Fitting a minibinder to Armadillo repeat-containing protein 7

A protein surface that mixes aromatic and aliphatic side chains with amides and charges poses an awkward problem: a binder has to cover the greasy parts without stranding the polar groups away from water. The site considered here, on Armadillo repeat-containing protein 7 from Decapoda, is such a surface, and its partner is a helical minibinder of 65 residues. All structures and binding outcomes below are computational estimates, and none has been measured.

Target sequence: MGLTVYGREGVKGRDAHTTREHVKGMFSSHEQLVKRSGKKGVDRPQYLKELVEEFLTSDSIDCRKQVLANLANFAYDPINYQWFRRLKIIDIFLDQASEGTSDLRSFAVAGLCNLALDLENKQYILKNGGVSLLHECLLMEDETVVTSALTTLMFLVTPESKSEVTSTKVVSQVMNKVKSDNPRIQNLAKIFLLDYCTTEQVREAEEGEQK

Starting binder: MAEEMLKIMKATFKLYEQGYDYDEGLKEIRKEFPGVSKDLIKKLVLFVMHKMDMGYEPLEKLLRQ

Here is the predicted structure of the unmutated complex.
């Protein structure tokens, strides 16, 4: 067949930059400013400290959103993991994931997702109520929050945390997400159940629902 | 640790650009890094795949270096 499926994927390929520019508008404008000033690493810890102080003191919701997005954007780089602990930025993310409005919550959960791969940050999140918080995030309507929460929960699974992270209540919610119309949520939910849950945990959650 | 994680993430990004999904990428990365914890590899592959699906350009730029 001579029809290229790429013509239809051409909506995607027609301008992937346009789609990325939309997402980029939420994160990358502040990222570019930060990258310019934090180039040498020595400035990076001090710049993170200044961002924390601005977040904590600003009266402007737009300023707080931009600063939090910027903090979340720095969280992807493992070189910054220790500074996020030392400057208590993880506590800011935990607080805003629980109490923040729409964009603040989304940025905070994305920040936790970016940090949860590091062993010490993971342990801090687990010790400070992160699993309960992220479970509540699964109930949210914001699909970005849900995808980030699902992903972060999987990062938090350790031999010690598994019973908490894959509790019957969490597994039941993830089983509901398999039914999602959003293919990313559906795929993440399937990965959670297949790669991080035992057959017994899934079966137990199914039986609890029948009762 | 940070350096090893970055190597794994860069390798995963190359597979993502070639159209590998999570399961396909996981198999290849486990072969490439056999001495690394299976759990760490699963999480890093998932992280890169998830963030690239979301169009997270800061990570993409880092991984292209």

Each variant applies its edits to the working design, meaning the best binder so far.

1. Judged against the starting design, Leu6→Ile confers essentially no change in predicted binding. Neither side chain makes steady contact with the target from this spot in helix 1, so the swap probably has little to act on. Leucine stays.

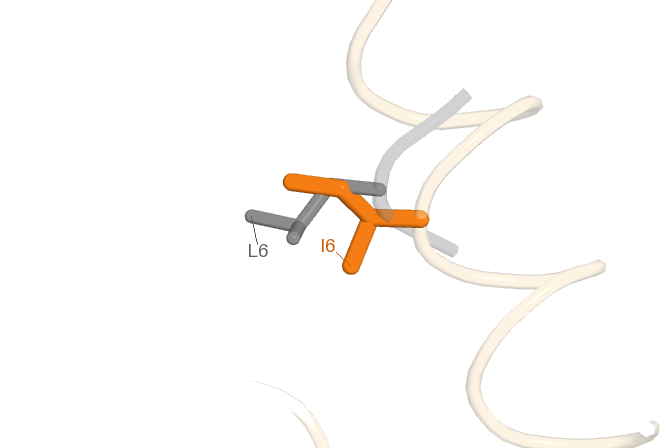
Leu6→Ile, with the old side chain gray and the new one orange; target residues, blue in close-ups, are too distant to appear here. The close-ups each come from a single predicted structure, whose polar contacts are dashed; a bond that most other predictions lack is treated as absent in the text.

2. Pro58→Lys versus the working design: about equivalent in the model. This helix 4 proline rests against the target's Tyr76, and lysine also reaches the target's Asn73. The binder shifts and picks up contacts elsewhere, but these bring no clear advantage, and the edit is dropped.

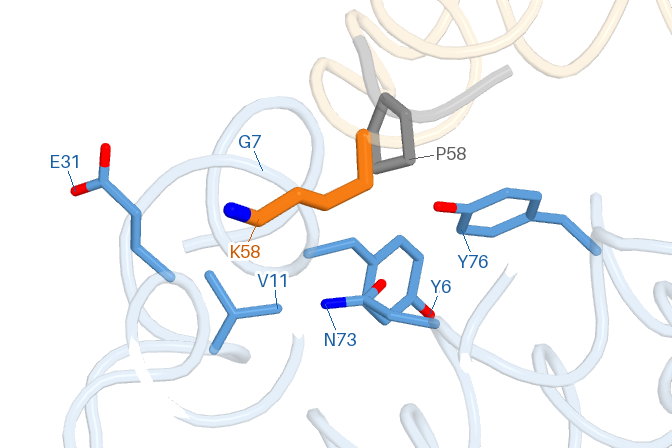
Pro58→Lys, with target residues including Glu31, Asn73 and Tyr76.

3. In silico, Phe47→Ile/Pro58→Ile should sharply lower affinity. The binder's Phe47, in helix 3, normally sits against the target's Asn114, Leu117 and Phe155. Losing that broad ring is a plausible cause, but this variant cannot be placed reliably on the target, and the edit at position 58 may share the blame. Neither is kept.

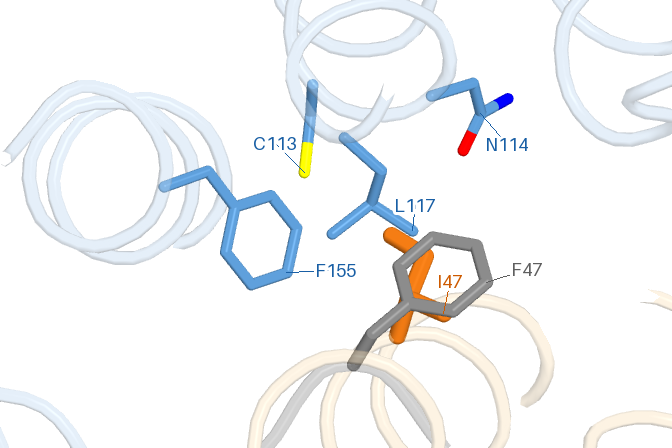
Phe47→Ile, with target residues Cys113, Asn114, Leu117 and Phe155.

4. After Leu62→Met, predicted affinity is about the same. Methionine preserves this helix 4 contact with the target's Tyr76 and adds neighboring Asp77, while the binder's Tyr56 loses a hydrogen bond to the backbone of target Asn73. Gain and loss may cancel, and leucine remains.

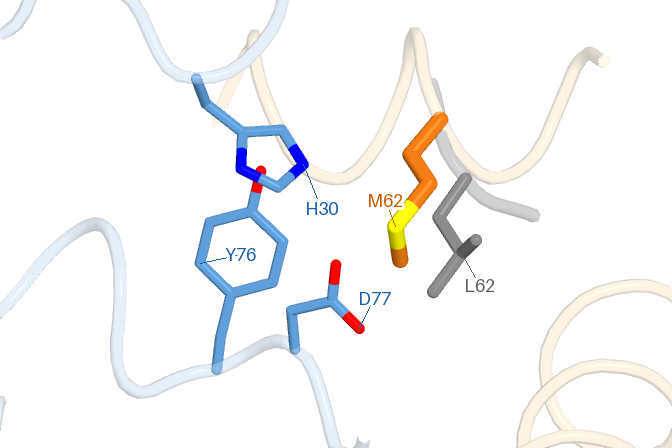
Leu62→Met, with target residues His30, Tyr76 and Asp77.

5. Judged against the working design, Phe47→Arg/Met54→Ile confers diminished predicted binding. Arginine trades the ring's packing for a hydrogen bond to the backbone of target Tyr76. Farther along helix 3, residue 54 leaves the target's Arg184 for its Leu3, Ala110 and Asn114 as the binder moves. A charge probably suits the largely nonpolar patch poorly, though the edits cannot be separated. Both are discarded.

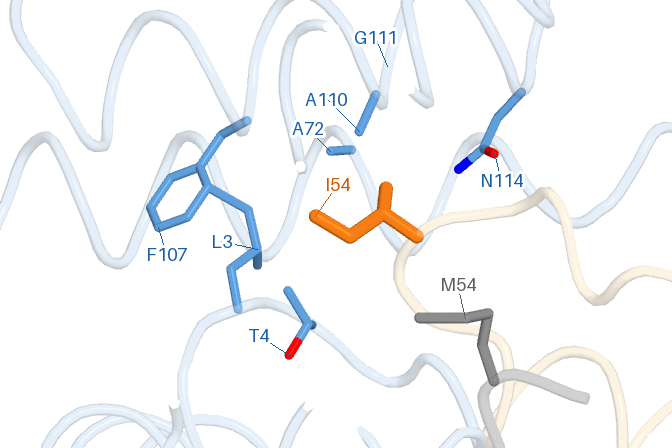
Met54→Ile, with the old binder overlaid on the new pose near target residues including Leu3, Ala110 and Asn114.

6. Lys43→Asn/Pro58→Tyr versus the working design: far stronger, by prediction. In helix 3, the binder's Lys43 holds a positive charge close to the target's Lys122. Asparagine removes that charge, keeps contact with target Phe155, and hydrogen-bonds to target Tyr196 in place of the Val157 backbone. The new tyrosine lies against the target's Asn73 and Tyr76. Relief of repulsion is an attractive explanation, but the binder also repositions, and either edit could contribute. Both enter the working design.

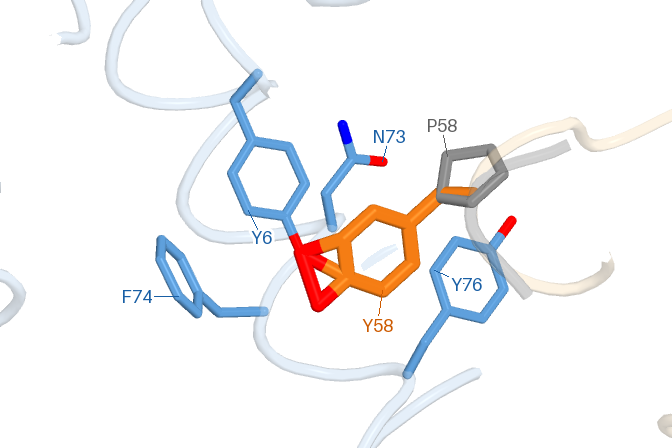
Pro58→Tyr, with the old binder overlaid on the new pose near target Tyr6, Asn73, Phe74 and Tyr76.

7. In silico, Asn43→Ile/Tyr56→Arg should greatly reduce affinity. Isoleucine cannot make asparagine's hydrogen bond to target Tyr196, and arginine puts a charge on a binder loop that touches target Tyr76. Either could hurt, but no trustworthy arrangement of the complex emerges to show how. The pair is set aside.

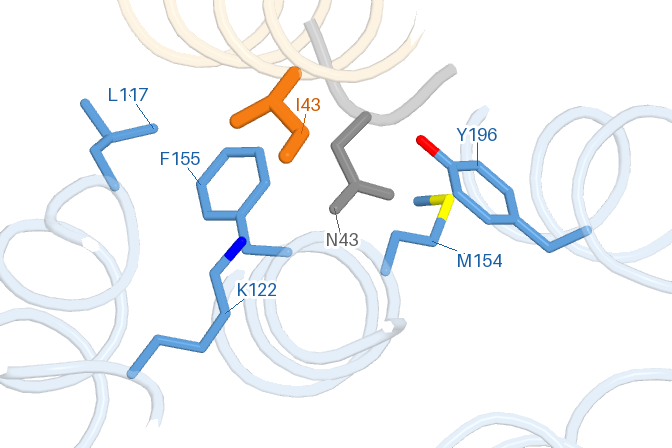
Asn43→Ile, with target residues including Lys122, Phe155 and Tyr196.

8. After Tyr22→Trp, computed affinity is roughly unchanged. Both rings reach from helix 2 to the target's Ile191, but only tyrosine hydrogen-bonds to its Asp195. That bond may be dispensable, or its loss may be offset as the binder's Asp23 moves away from the same negative charge. Tyrosine is retained.

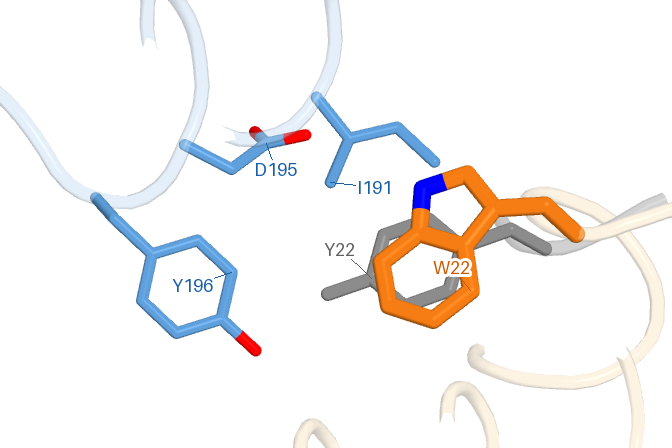
Tyr22→Trp, with target residues Ile191, Asp195 and Tyr196.

9. Compared with the working design, Phe47→Asp/Asp53→Gln gives much weaker modelled binding. Aspartate at 47 still touches the target's Leu117 and Phe155 but loses its Tyr76 and Asn114. Residue 53, also in helix 3, gives up a backbone hydrogen bond to target Arg184. Pressing a carboxylate against nonpolar groups is probably costly because it must shed water, although both edits may matter. Neither goes forward.

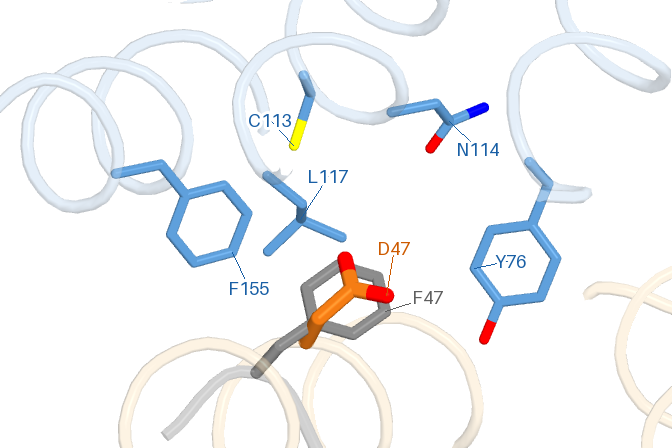
Phe47→Asp, with target residues including Tyr76, Leu117 and Phe155.

10. Lys51→Thr versus the working design: predicted to be about equal. The shorter side chain in helix 3 still meets the target's Tyr76 but no longer hydrogen-bonds to its Asn114, which suggests that this bond adds little. Lysine stays.

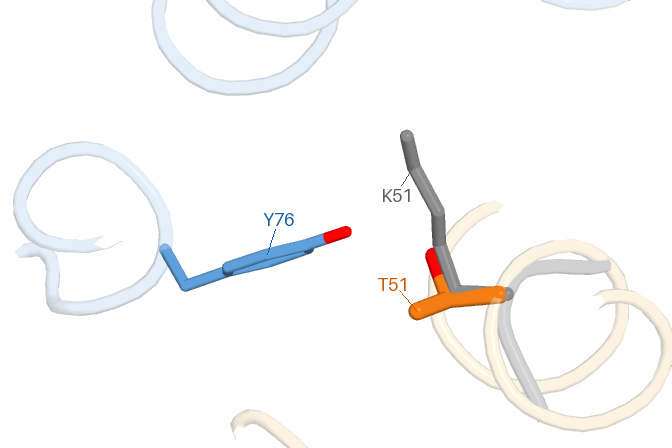
Lys51→Thr, with the old binder overlaid on the new pose beside target Tyr76.

11. In silico, His50→Leu/Tyr58→Pro should raise affinity. Histidine in helix 3 touches only the target's Leu188, whereas leucine also nestles against its Thr147, Thr151 and Arg184. Their methyl and methylene groups plausibly suit a nonpolar partner. The restored proline hydrogen-bonds through its backbone to target Tyr76, and the binder's Asp53 gains a salt bridge to target Arg184. The credit belongs to the pair, and both are carried forward.

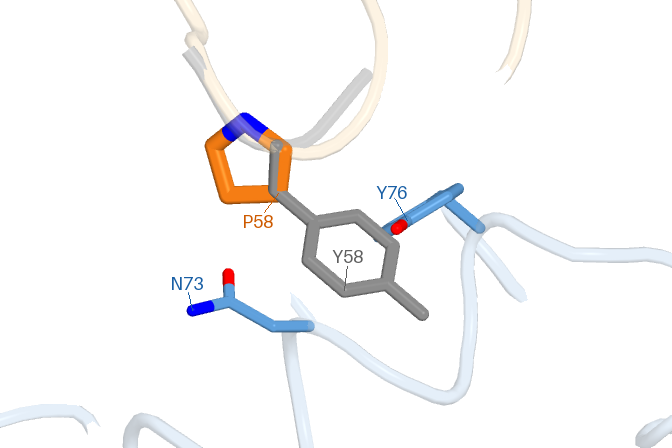
Tyr58→Pro, with the old binder overlaid on the new pose beside target Asn73 and Tyr76.

12. After Lys51→Gln/Leu62→Phe, expected affinity is much the same. The binder's Lys51 now only grazes target Asn114, so little is lost when glutamine finds no steady partner. Phenylalanine meets the same target residues as leucine, Tyr76 and Asp77. The working design is unchanged.

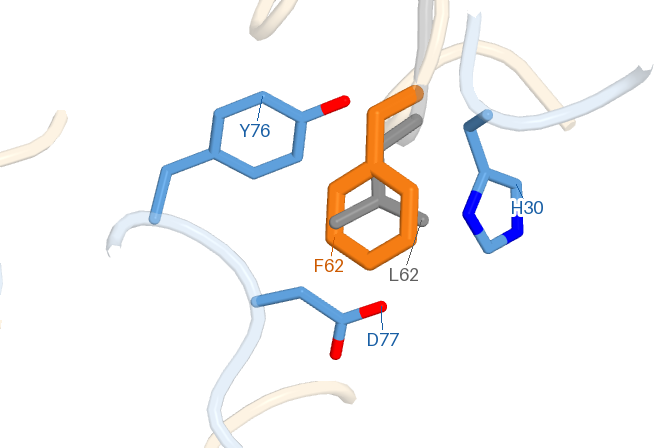
Leu62→Phe, with target residues His30, Tyr76 and Asp77.

13. Judged against the working design, Leu59→Lys makes no real difference to predicted binding. Leucine in helix 4 leans on the target's Tyr76, while lysine merely brushes its Lys24, Gly25 and Met26. The binder's Pro58 and Leu62 lose interactions too, and its Leu6 gains contact with target Pro78. The contacts do not readily explain the tie, and the edit is not kept.

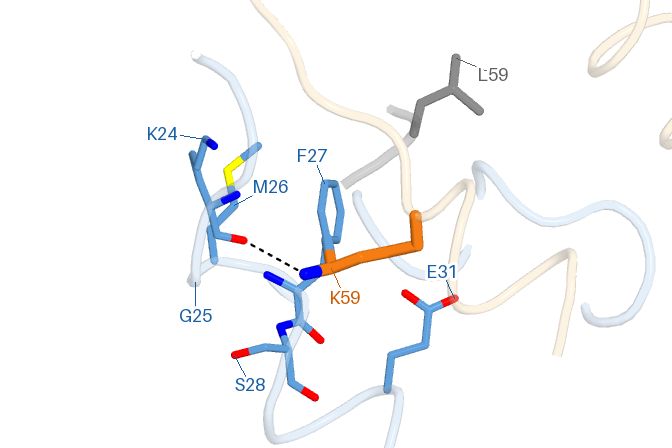
Leu59→Lys, with the old binder overlaid on the new pose near target residues including Lys24, Gly25 and Met26.

14. Tyr56→Ala versus the working design: stronger in the model. The loop tyrosine touches the target's Asn73 and Tyr76 and hydrogen-bonds to the former, whereas alanine scarcely reaches Tyr76. Those losses do not explain an improvement. Perhaps a small residue lets the binder settle more comfortably, since it shifts and brings its Lys51 back against target Tyr76. Alanine joins the working design.

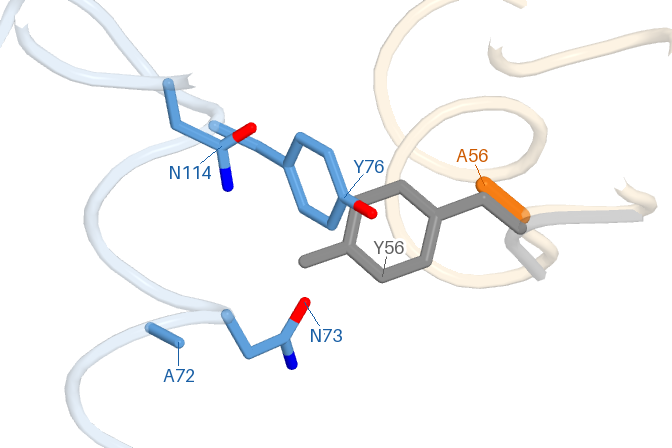
Tyr56→Ala, with target residues Ala72, Asn73, Tyr76 and Asn114.

15. In silico, Asn43→Phe should lower affinity. The ring contacts the target's Phe155 and Tyr196 but cannot hydrogen-bond to the tyrosine. The binder also shifts, and its Lys42 loses a hydrogen bond to the backbone of target Asp195. Despite its aromatic neighbors, this position appears to prefer a compact polar group. Asparagine remains.

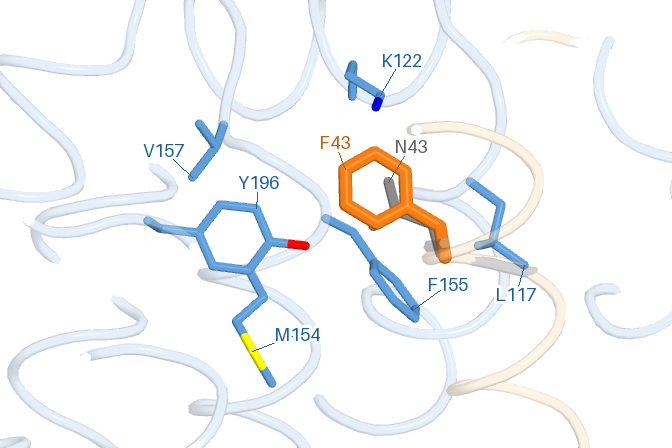
Asn43→Phe, with target residues including Lys122, Phe155 and Tyr196.

16. After Asn43→Asp/Glu57→Lys, predicted affinity is about level. Aspartate keeps the hydrogen bond to target Tyr196 and adds a salt bridge to target Lys122, while the charge reversal in helix 4 breaks a salt bridge to target Lys24. One may offset the other, and neither edit is adopted.

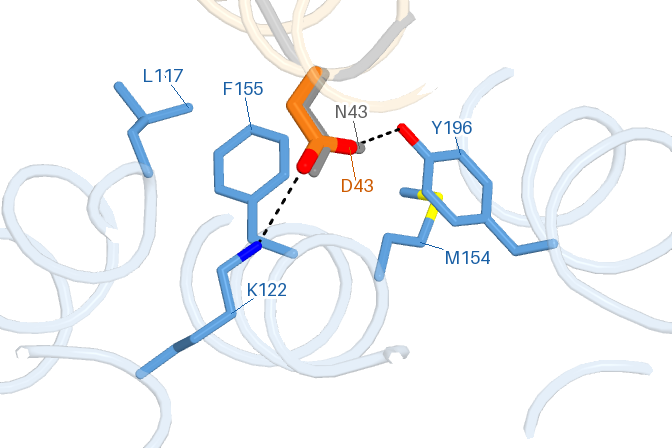
Asn43→Asp, with target residues including Lys122, Phe155 and Tyr196.

The best design overall is variant 14. It differs from the start by Lys43→Asn/His50→Leu/Tyr56→Ala and is predicted to bind far better, with a confidently modelled interface.

Final binder: MAEEMLKIMKATFKLYEQGYDYDEGLKEIRKEFPGVSKDLIKNLVLFVMLKMDMGAEPLEKLLRQ

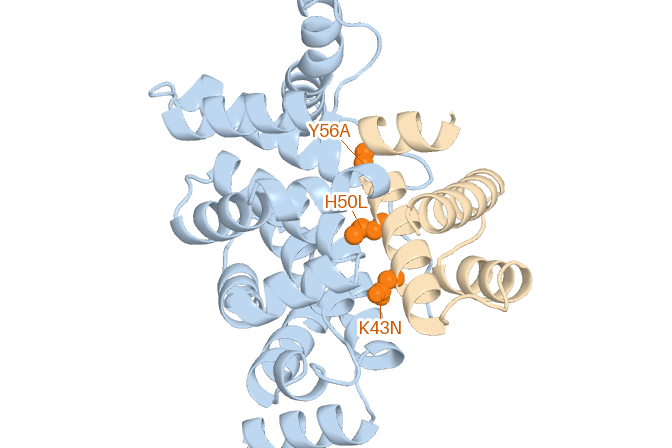
The whole final complex, with the target pale blue, the binder pale orange and the side chains that differ from the start as orange spheres.

The predictions favor an interface centered on the binder's helix 3. Phenylalanine at 47 covers the target's Tyr76, Cys113, Asn114, Leu117 and Phe155, and a nonpolar leucine at 50 fits among its Thr147, Thr151, Arg184 and Leu188. Position 43 is best served by a compact polar side chain that can hydrogen-bond to target Tyr196. Around this core, the favored binder has a small loop residue at 56, an aromatic ring at 22 against target Ile191, helix 1 against target Pro78, and helix 4 forming salt bridges to target Lys24 and Glu31. Binder positions 51, 59 and 62 tolerate the substitutions tried.

The predictions argue against a bulky hydrophobe at binder position 43. On the less certain evidence of paired edits, they also discourage a positive charge there, next to target Lys122, and any exchange of the ring at 47 for a smaller or charged side chain.